# Tuning a nanobody against a Nif11 domain-containing protein

The target is a Nif11 domain-containing protein from Desulfovibrionaceae, and the binder is a 125-residue nanobody. Every structure and binding outcome here comes from computation, not measurement.

Target sequence: MSIDDALAYMKRMREDPAFRTQVQALHDGDDQDAAWAFVKEQGYEFNFSEFLQAQQEDMESLTLATPQ

Starting nanobody: QVQLVESGGGVVQPGRSLRLSCAASGSDFIILLMGWYRQAPGKQRELVASIIVALGTPNYADSVKGRFTISRDNSKNTMYLQMNSLKPEDTAVYYCYASATSKRTPSFLVNEIYWGQGTQVTVSS

Modelled complex:
Amino acid sequence: MSIDDALAYMKRMREDPAFRTQVQALHDGDDQDAAWAFVKEQGYEFNFSEFLQAQQEDMESLTLATPQ
Amino acid sequence: QVQLVESGGGVVQPGRSLRLSCAASGSDFIILLMGWYRQAPGKQRELVASIIVALGTPNYADSVKGRFTISRDNSKNTMYLQMNSLKPEDTAVYYCYASATSKRTPSFLVNEIYWGQGTQVTVSS
């Protein structure tokens, strides 16, 4: 459980379209905990604060986001 | 969804100041993270400053620490970048960005990243 897990999750979401689609589908479903449970099952464990700190750090290294 | 609009760019002499604004508009959103990128001609885009809204934690590139200040108006979905002691190397297109989630079904796991169109800042004598 760490900022490192949150960073790994963000990388997976960018690089694995099937994974991203699955997470979105579970989030959109009836069970609000399903997406989180799936993400934890995949080996990623982090809390809200760790995610946001990781996202802030991730944006530092991000060269893929194109504003077009 | 969320639309970001930058303003405040312009042409200034070295040593002067500018204040950039980034206004977020749309429906059903909560901003989680906001920040600024810049891109100079022929260079890769670099992070300038960011702020975690819920934590109030700012982050700055080393090249701007002590000169630039990021802030937010809590009553508006608007972020500001105060740029003091501007140098020619600060010349770039400045882009704001925001991470946002749904207000009705908030989740940081599936938040979306939004980008502004960019505003030109030119520091030249």

Numbering is sequential along each chain, without an antibody scheme. Target residues are labelled as such; all others are the nanobody's.

The starting design lies across a largely helical surface. In CDR3, Phe108 and Leu109 meet an aromatic patch formed by target Tyr9, Trp36, Phe46, Phe48 and Phe51. CDR1 and CDR2 cover the helix carrying target Leu52, Gln55 and Gln56, while the framework holds the stretch from target Met59 onward. Each variant is built on, and compared with, the best design so far, called the template.

## 1. Positions 105 and 111

CDR3 takes proline in place of Thr105 and tryptophan in place of Asn111. The predicted effect is strongly favorable for binding, and this variant becomes the template.

Asn111 touches target Phe51 and hydrogen-bonds to target Gln55. Tryptophan gives up that bond but spreads across target Tyr9, Met10, Met13 and Phe51, a hydrophobic surface suited to a large ring. Pro105 only grazes the target. Tryptophan is the likelier contributor, though the changes are not tested apart.

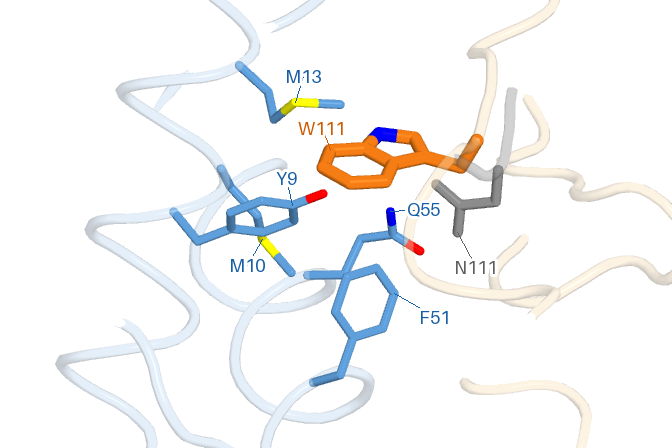
Tryptophan (orange) in place of Asn111 (gray), with target Tyr9, Met10, Met13, Phe51 and Gln55 (blue). Only one of the repeated predictions is pictured each time, with dashes for its possible hydrogen bonds; a bond that most other predictions lack is treated as absent in the text.

## 2. Positions 33 and 113

With valine in place of Leu33 in CDR1 and aspartate in place of Ile113 in CDR3, affinity probably rises above the template's. Both changes are kept.

Valine preserves leucine's contacts with target Gln55, Gln56 and Met59. Position 113 trades packing on target Met59 for a salt bridge with target Arg14, and the framework gains a hold on target Leu62. These additions may outweigh the loss of Asn59's hydrogen bond to target Glu60.

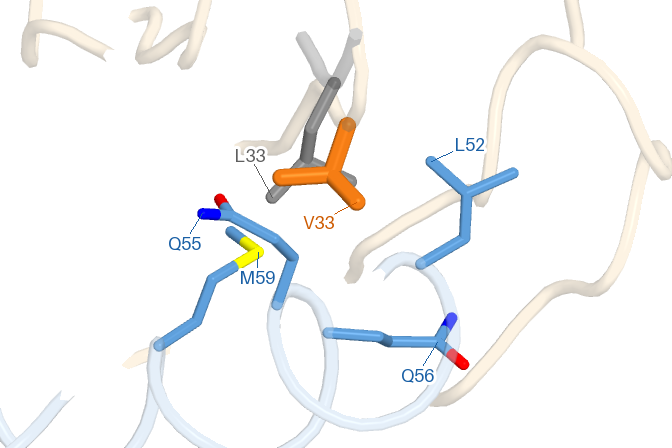
Valine in place of Leu33, with target Gln55, Gln56 and Met59.

## 3. Positions 54, 106, 107 and 110

This variant has glutamate in place of Ala54 in CDR2 and, in CDR3, leucine in place of Pro106, glycine in place of Ser107 and leucine in place of Val110. It should bind more tightly than the template, which it replaces.

Leu106 reaches target Trp36, where proline has no steady contact. Leu110 extends valine's packing on target His27 to target Val23 and Gln24. Gly107 loses a backbone hydrogen bond to target His27, but Arg104 now bonds to the backbone of target His27 and Gly29. Glu54 remains marginal. Fuller CDR3 packing plausibly explains the shared gain.

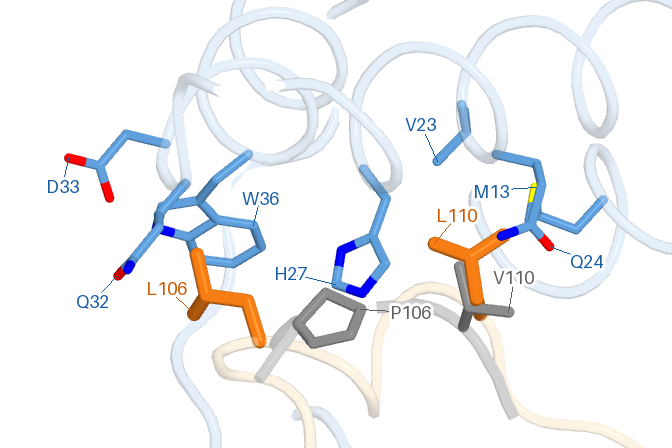
Leucines in place of Val110 and Pro106, with target Val23, Gln24, His27 and Trp36.

## 4. Positions 55 and 103

With tyrosine in place of Leu55 in CDR2 and serine in place of Lys103 in CDR3, the variant will presumably bind on par with the template, which stays.

Tyrosine adds packing on target Ser49 and Leu52, while neither residue at 103 engages the target. An added contact need not improve a prediction.

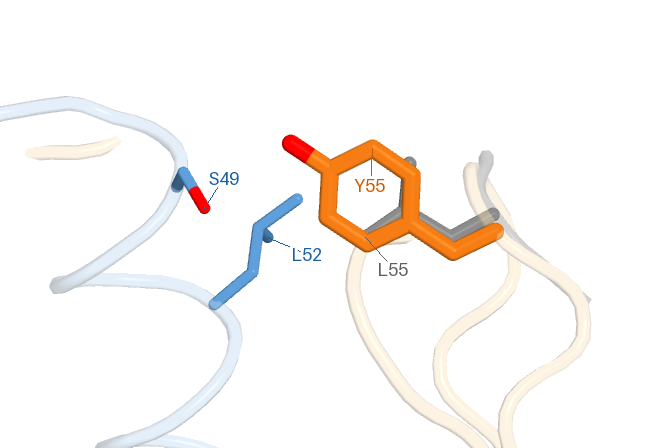
Tyrosine in place of Leu55, with target Ser49 and Leu52.

## 5. Positions 97 and 109

The predicted outcome of leucine in place of Tyr97 and arginine in place of Leu109, both in CDR3, is a large loss of binding. Neither is kept.

Leu109 nestles among target Tyr9, Ala35, Trp36 and Phe46. Arginine retains only the backbone hydrogen bond to target Tyr9, probably because its charge suits this nonpolar pocket poorly. Leu97 also lets go of target Met59, so either change could be costly.

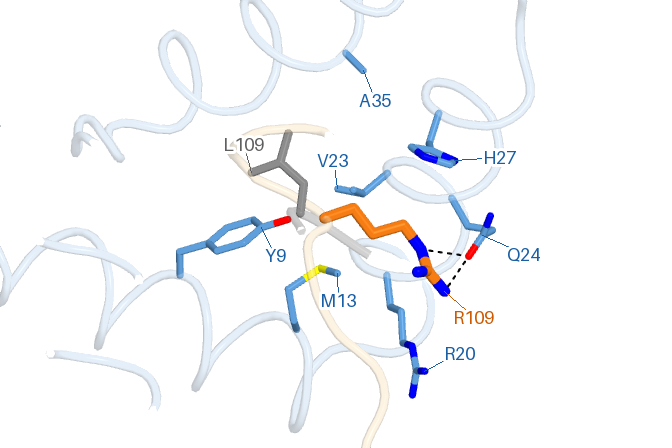
Arginine in place of Leu109, with target Tyr9, Val23 and Ala35.

## 6. Positions 28 and 55

With asparagine in place of Asp28 in CDR1 and tyrosine in place of Leu55, modelled binding resembles the template's. The template stands.

Position 28 makes no lasting contact either way. Tyr55 again rests on target Ser49 and Leu52, suggesting that this extra packing matters little.

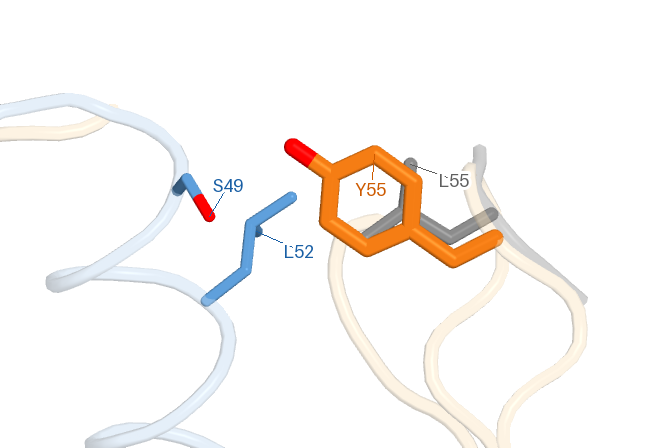
Tyrosine in place of Leu55, beside target Ser49 and Leu52.

## 7. Positions 32 and 58

Next come tyrosine in place of Leu32 in CDR1 and threonine in place of Pro58 in CDR2. The predicted effect is neutral for binding, and neither is adopted here.

Tyrosine keeps leucine's contacts with target Phe48 and Leu52 and adds target Phe51, but Phe108 slips off target Trp36. Position 58 only brushes target Gln56 in both forms.

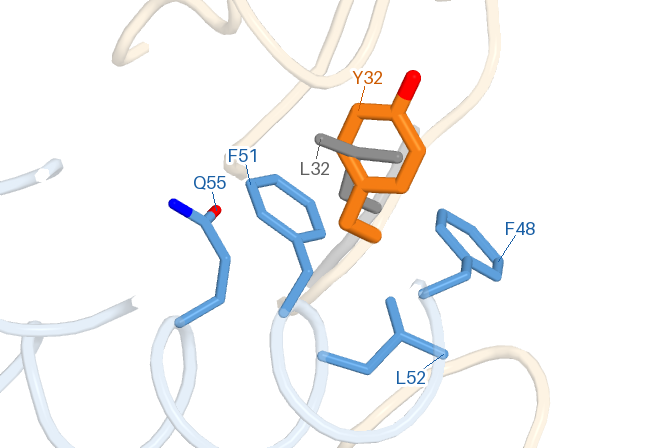
Tyrosine in place of Leu32, with target Phe48, Phe51 and Leu52.

## 8. Positions 99 and 104

With glutamate in place of Ser99 and glutamine in place of Arg104, both in CDR3, affinity probably sinks far below the template's. Both are dropped.

Glutamate keeps serine's hydrogen bond to target Gln55 and forms a salt bridge with target Arg14, but it also approaches the like-charged target Asp58. Glutamine loses arginine's bonds to the backbone of target His27 and Gly29. Repulsion and lost anchoring may together outweigh the new bridge.

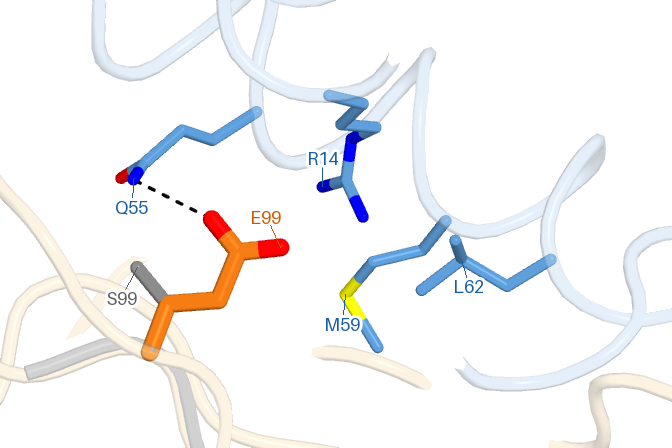
Glutamate in place of Ser99, with target Arg14 and Gln55.

## 9. Positions 32 and 101

Tyrosine in place of Leu32 now accompanies glycine in place of Thr101 in CDR3. This variant should bind more tightly than the template, and it takes over that role.

The ring again adds target Phe51, and Val33 regains target Gln56. Neither residue at 101 holds the target. Since variant 7 has the same tyrosine without a predicted gain, the partner change seems to matter. Glycine might ease the loop's conformation, but the contacts do not settle this.

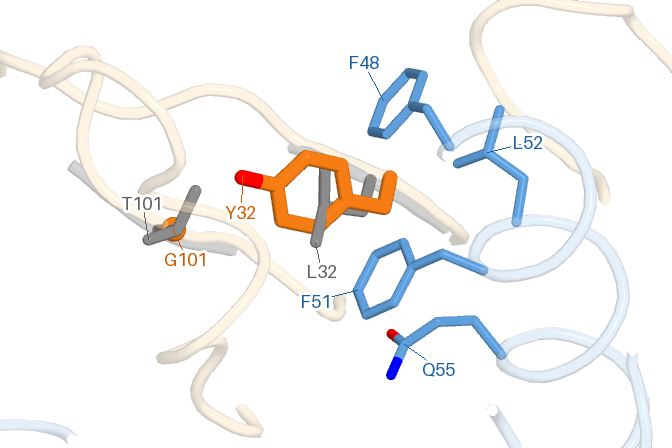
Tyrosine in place of Leu32 and glycine in place of Thr101, with target Phe48, Phe51 and Leu52.

## 10. Positions 59 and 106

With histidine in place of Asn59 in CDR2 and threonine in place of Leu106, the variant will presumably match the template in binding. The template is retained.

Threonine still packs on target Trp36 and adds a hydrogen bond to target His27, so a smaller, polar residue seems acceptable here. Histidine, like asparagine, only skims target Gln56 and Glu60.

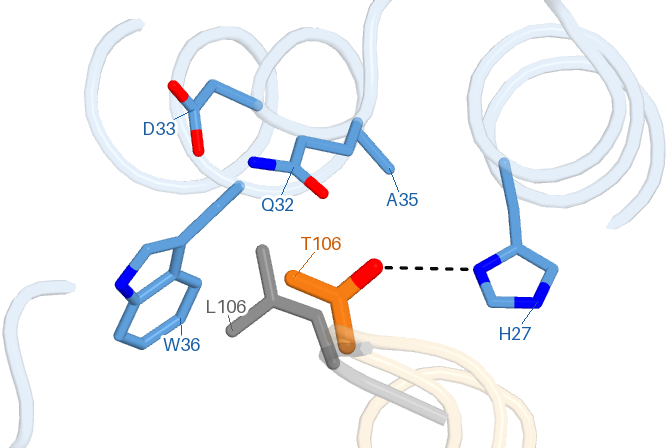
Threonine in place of Leu106, with target His27 and Trp36.

## 11. Positions 32, 57, 59 and 106

This variant carries tryptophan in place of Tyr32, arginine in place of Thr57 in CDR2, aspartate in place of Asn59 and methionine in place of Leu106. The computed outcome is a loss of binding, so none is kept.

Tryptophan loses target Phe51, and neighboring Val33 loses target Gln56 and Met59, hinting that the bulkier ring fits less well. Arg57 adds a hydrogen bond to target Gln53, Asp59 stays peripheral, and Met106 keeps target Trp36. No single change can be blamed.

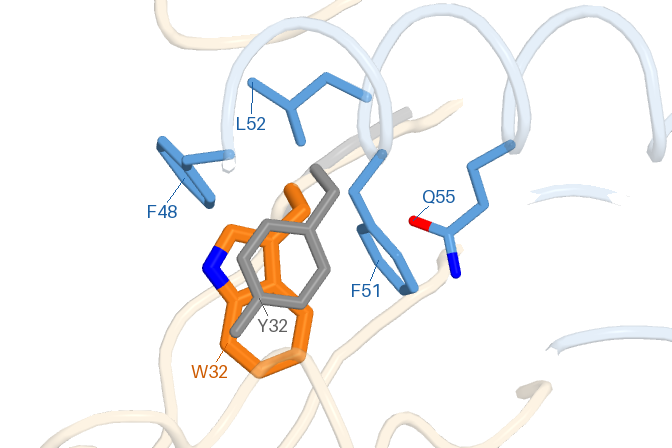
Tryptophan in place of Tyr32, with target Phe48, Phe51 and Leu52.

## 12. Positions 32 and 97

With glutamate in place of Tyr32 and tryptophan in place of Tyr97, predicted binding trails the template's by a wide margin. The variant is set aside.

Glutamate retains target Leu52 but loses target Phe48 and Phe51, whose rings offer a charge little. Trp97 still covers target Met59 and Leu62, which makes position 32 the stronger suspect, although framework contacts with target Thr63 also disappear.

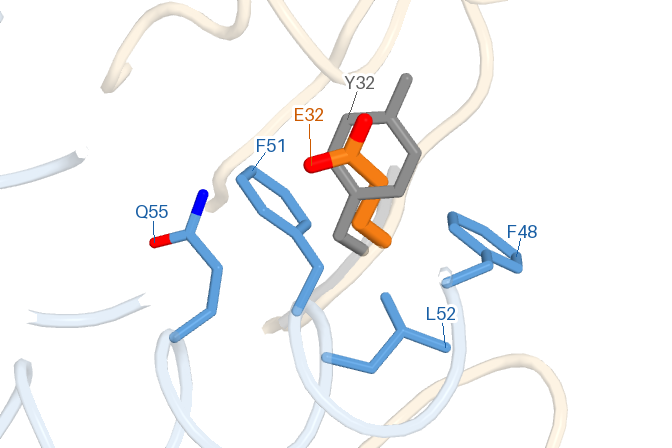
Glutamate in place of Tyr32, with target Phe48, Phe51 and Leu52.

## 13. Positions 35 and 97

The changes are glutamate in place of Gly35 in CDR1 and phenylalanine in place of Tyr97. Their predicted effect is unfavorable for binding, and the template stays.

Phe97 lacks tyrosine's steady packing on target Met59 and Leu62, and Val33 loses contacts too. Glu35 barely reaches target Gln55 and Gln56. A side chain where glycine had none may disturb the fit, though the missing hydroxyl at 97 could also matter.

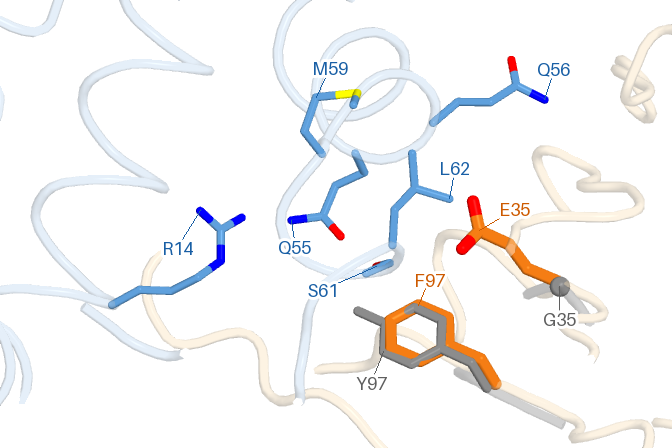
Phenylalanine in place of Tyr97 and glutamate in place of Gly35, with target Gln55, Gln56, Met59 and Leu62.

## 14. Positions 97 and 109

With arginine in place of Tyr97 and methionine in place of Leu109, affinity probably falls below the template's. Neither carries forward.

Arginine preserves packing on target Met59 and Leu62 but brings positive charge near target Arg14. Methionine keeps target Ala35 and Trp36 and reaches target Val39, yet no longer packs on target Tyr9 or Phe46. Both repulsion and an altered pocket fit may contribute.

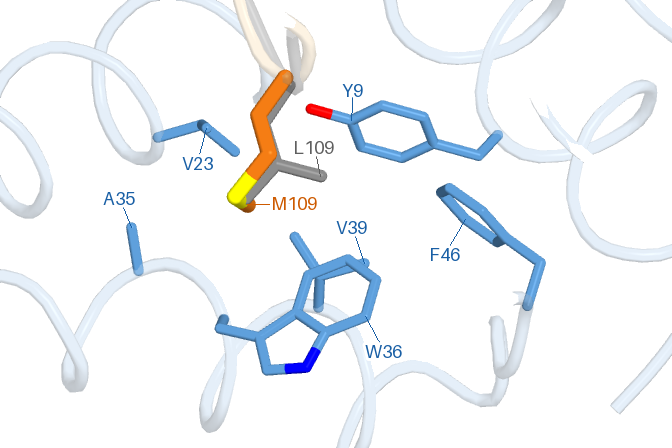
Methionine in place of Leu109, with target Tyr9, Ala35, Trp36, Val39 and Phe46.

## 15. Positions 54, 104, 108 and 111

This variant has alanine in place of Glu54, glycine in place of Arg104, tryptophan in place of Phe108 and proline in place of Trp111. It should bind less tightly than the template and is discarded.

Proline abandons target Tyr9, Met10, Met13 and Arg14, while glycine releases target His27. Trp108 adds target Trp36 and Phe46 to phenylalanine's contacts, apparently too little compensation. Position 54 has almost no contact to lose.

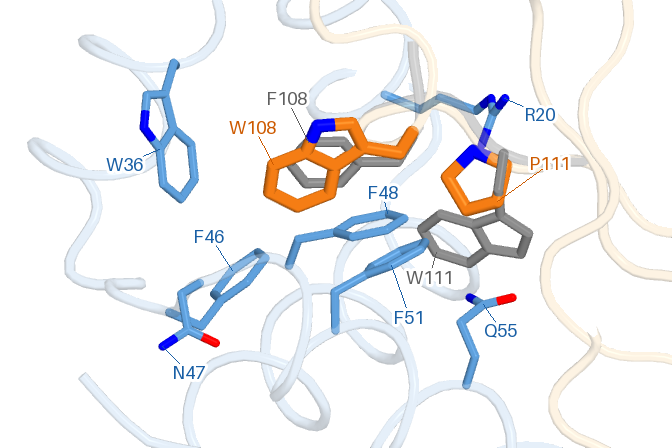
Proline in place of Trp111 and tryptophan in place of Phe108, with target Trp36, Phe46, Phe48 and Phe51.

## 16. Positions 32 and 106

With phenylalanine in place of Tyr32 and tryptophan in place of Leu106, the variant will presumably bind on par with the template, which remains.

Phenylalanine reproduces tyrosine's packing, suggesting that the hydroxyl is dispensable. Trp106 stays on target Trp36 and hydrogen-bonds to target Asp33, while Glu112 loses its salt bridge with target Arg20.

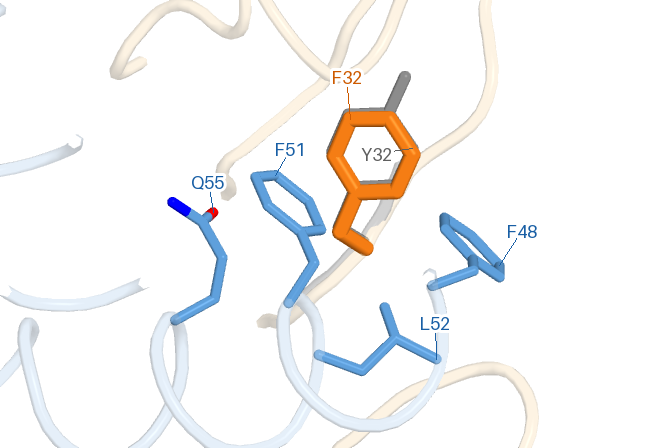
Phenylalanine in place of Tyr32, with target Phe48, Phe51 and Leu52.

## 17. Positions 99 and 108

The expected outcome of asparagine in place of Ser99 and tyrosine in place of Phe108 is a large loss of binding. The template is unchanged.

Asn99 still hydrogen-bonds to target Gln55, and Tyr108 still packs on target Phe48 and Phe51. Val33 and Arg45 lose some contacts, but these hardly explain so large a drop. Crowding at 99 or a buried hydroxyl at 108 are possibilities.

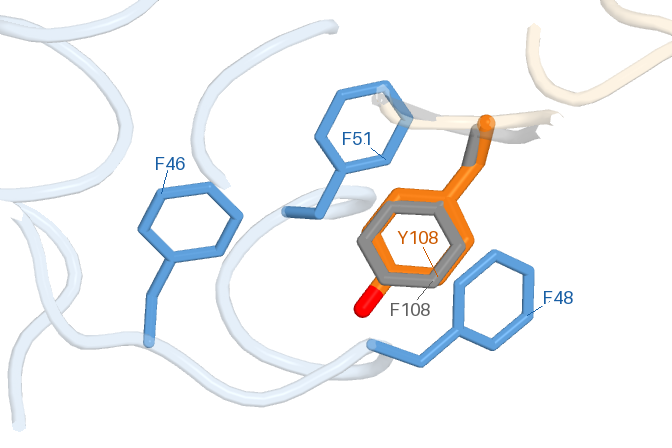
Tyrosine in place of Phe108, with target Phe46, Phe48 and Phe51.

## 18. Positions 32 and 113

With asparagine in place of Tyr32 and arginine in place of Asp113, modelled binding trails the template's. Neither change is kept.

Asparagine, like glutamate earlier, loses target Phe48 and Phe51. Arg113 finds a salt bridge with target Asp58 and packs on target Leu62, but it turns the attraction to target Arg14 into a likely repulsion.

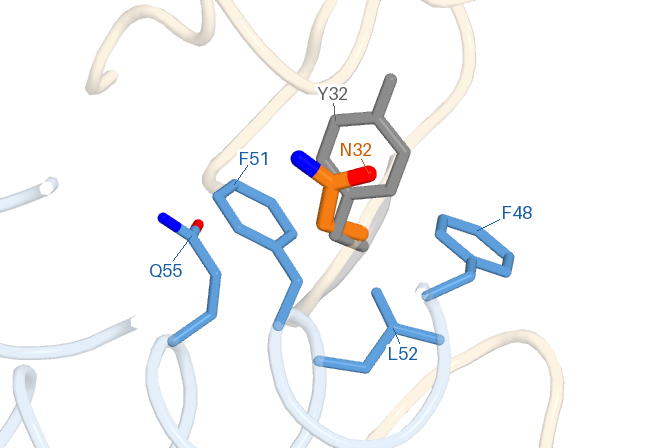
Asparagine in place of Tyr32, with target Phe48, Phe51 and Leu52.

## The resulting design

The best design overall is variant 9, which combines its own changes with those of variants 1, 2 and 3. It is predicted to bind far better than the start, with a confidently modelled interface.

Final nanobody: QVQLVESGGGVVQPGRSLRLSCAASGSDFIIYVMGWYRQAPGKQRELVASIIVELGTPNYADSVKGRFTISRDNSKNTMYLQMNSLKPEDTAVYYCYASAGSKRPLGFLLWEDYWGQGTQVTVSS

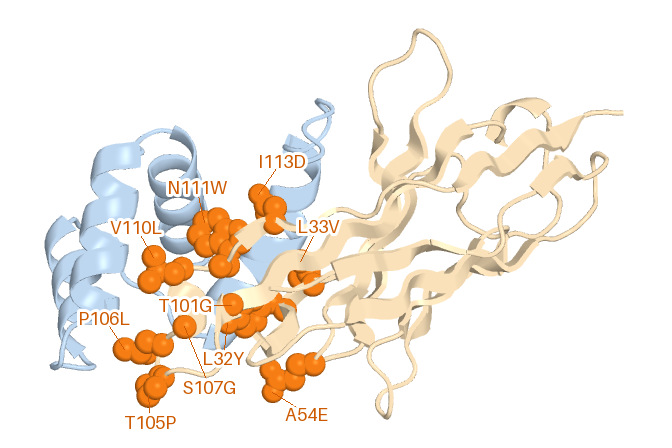
The final complex, with the target pale blue, the nanobody pale orange and side chains that differ from the start as orange spheres.

## What this target wants

The predictions favor a hydrophobic CDR3: Phe108 on target Phe48 and Phe51, Leu109 in the pocket by target Tyr9 and Trp36, Leu110 against target Val23 and His27, and Trp111 across target Met10 and Met13. Tyrosine or phenylalanine at 32 extends this packing, while Val33, Tyr97 and framework Tyr37 cover target Met59.

Around that core, they favor Asp113 opposite target Arg14, Glu112 opposite target Arg20, a small serine at 99 for target Gln55, and Arg104 and Arg45 bonding to the target's backbone. Position 106 accepts varied side chains that still reach target Trp36, and positions 28, 55 and 103 appear tolerant.

Because changes always come in groups, the cautions are inferences. The predictions disfavor charge at 109, glutamate or asparagine at 32, positive charge near target Arg14, larger residues at 35 or 99, and giving up Tyr97, Arg104 or Trp111.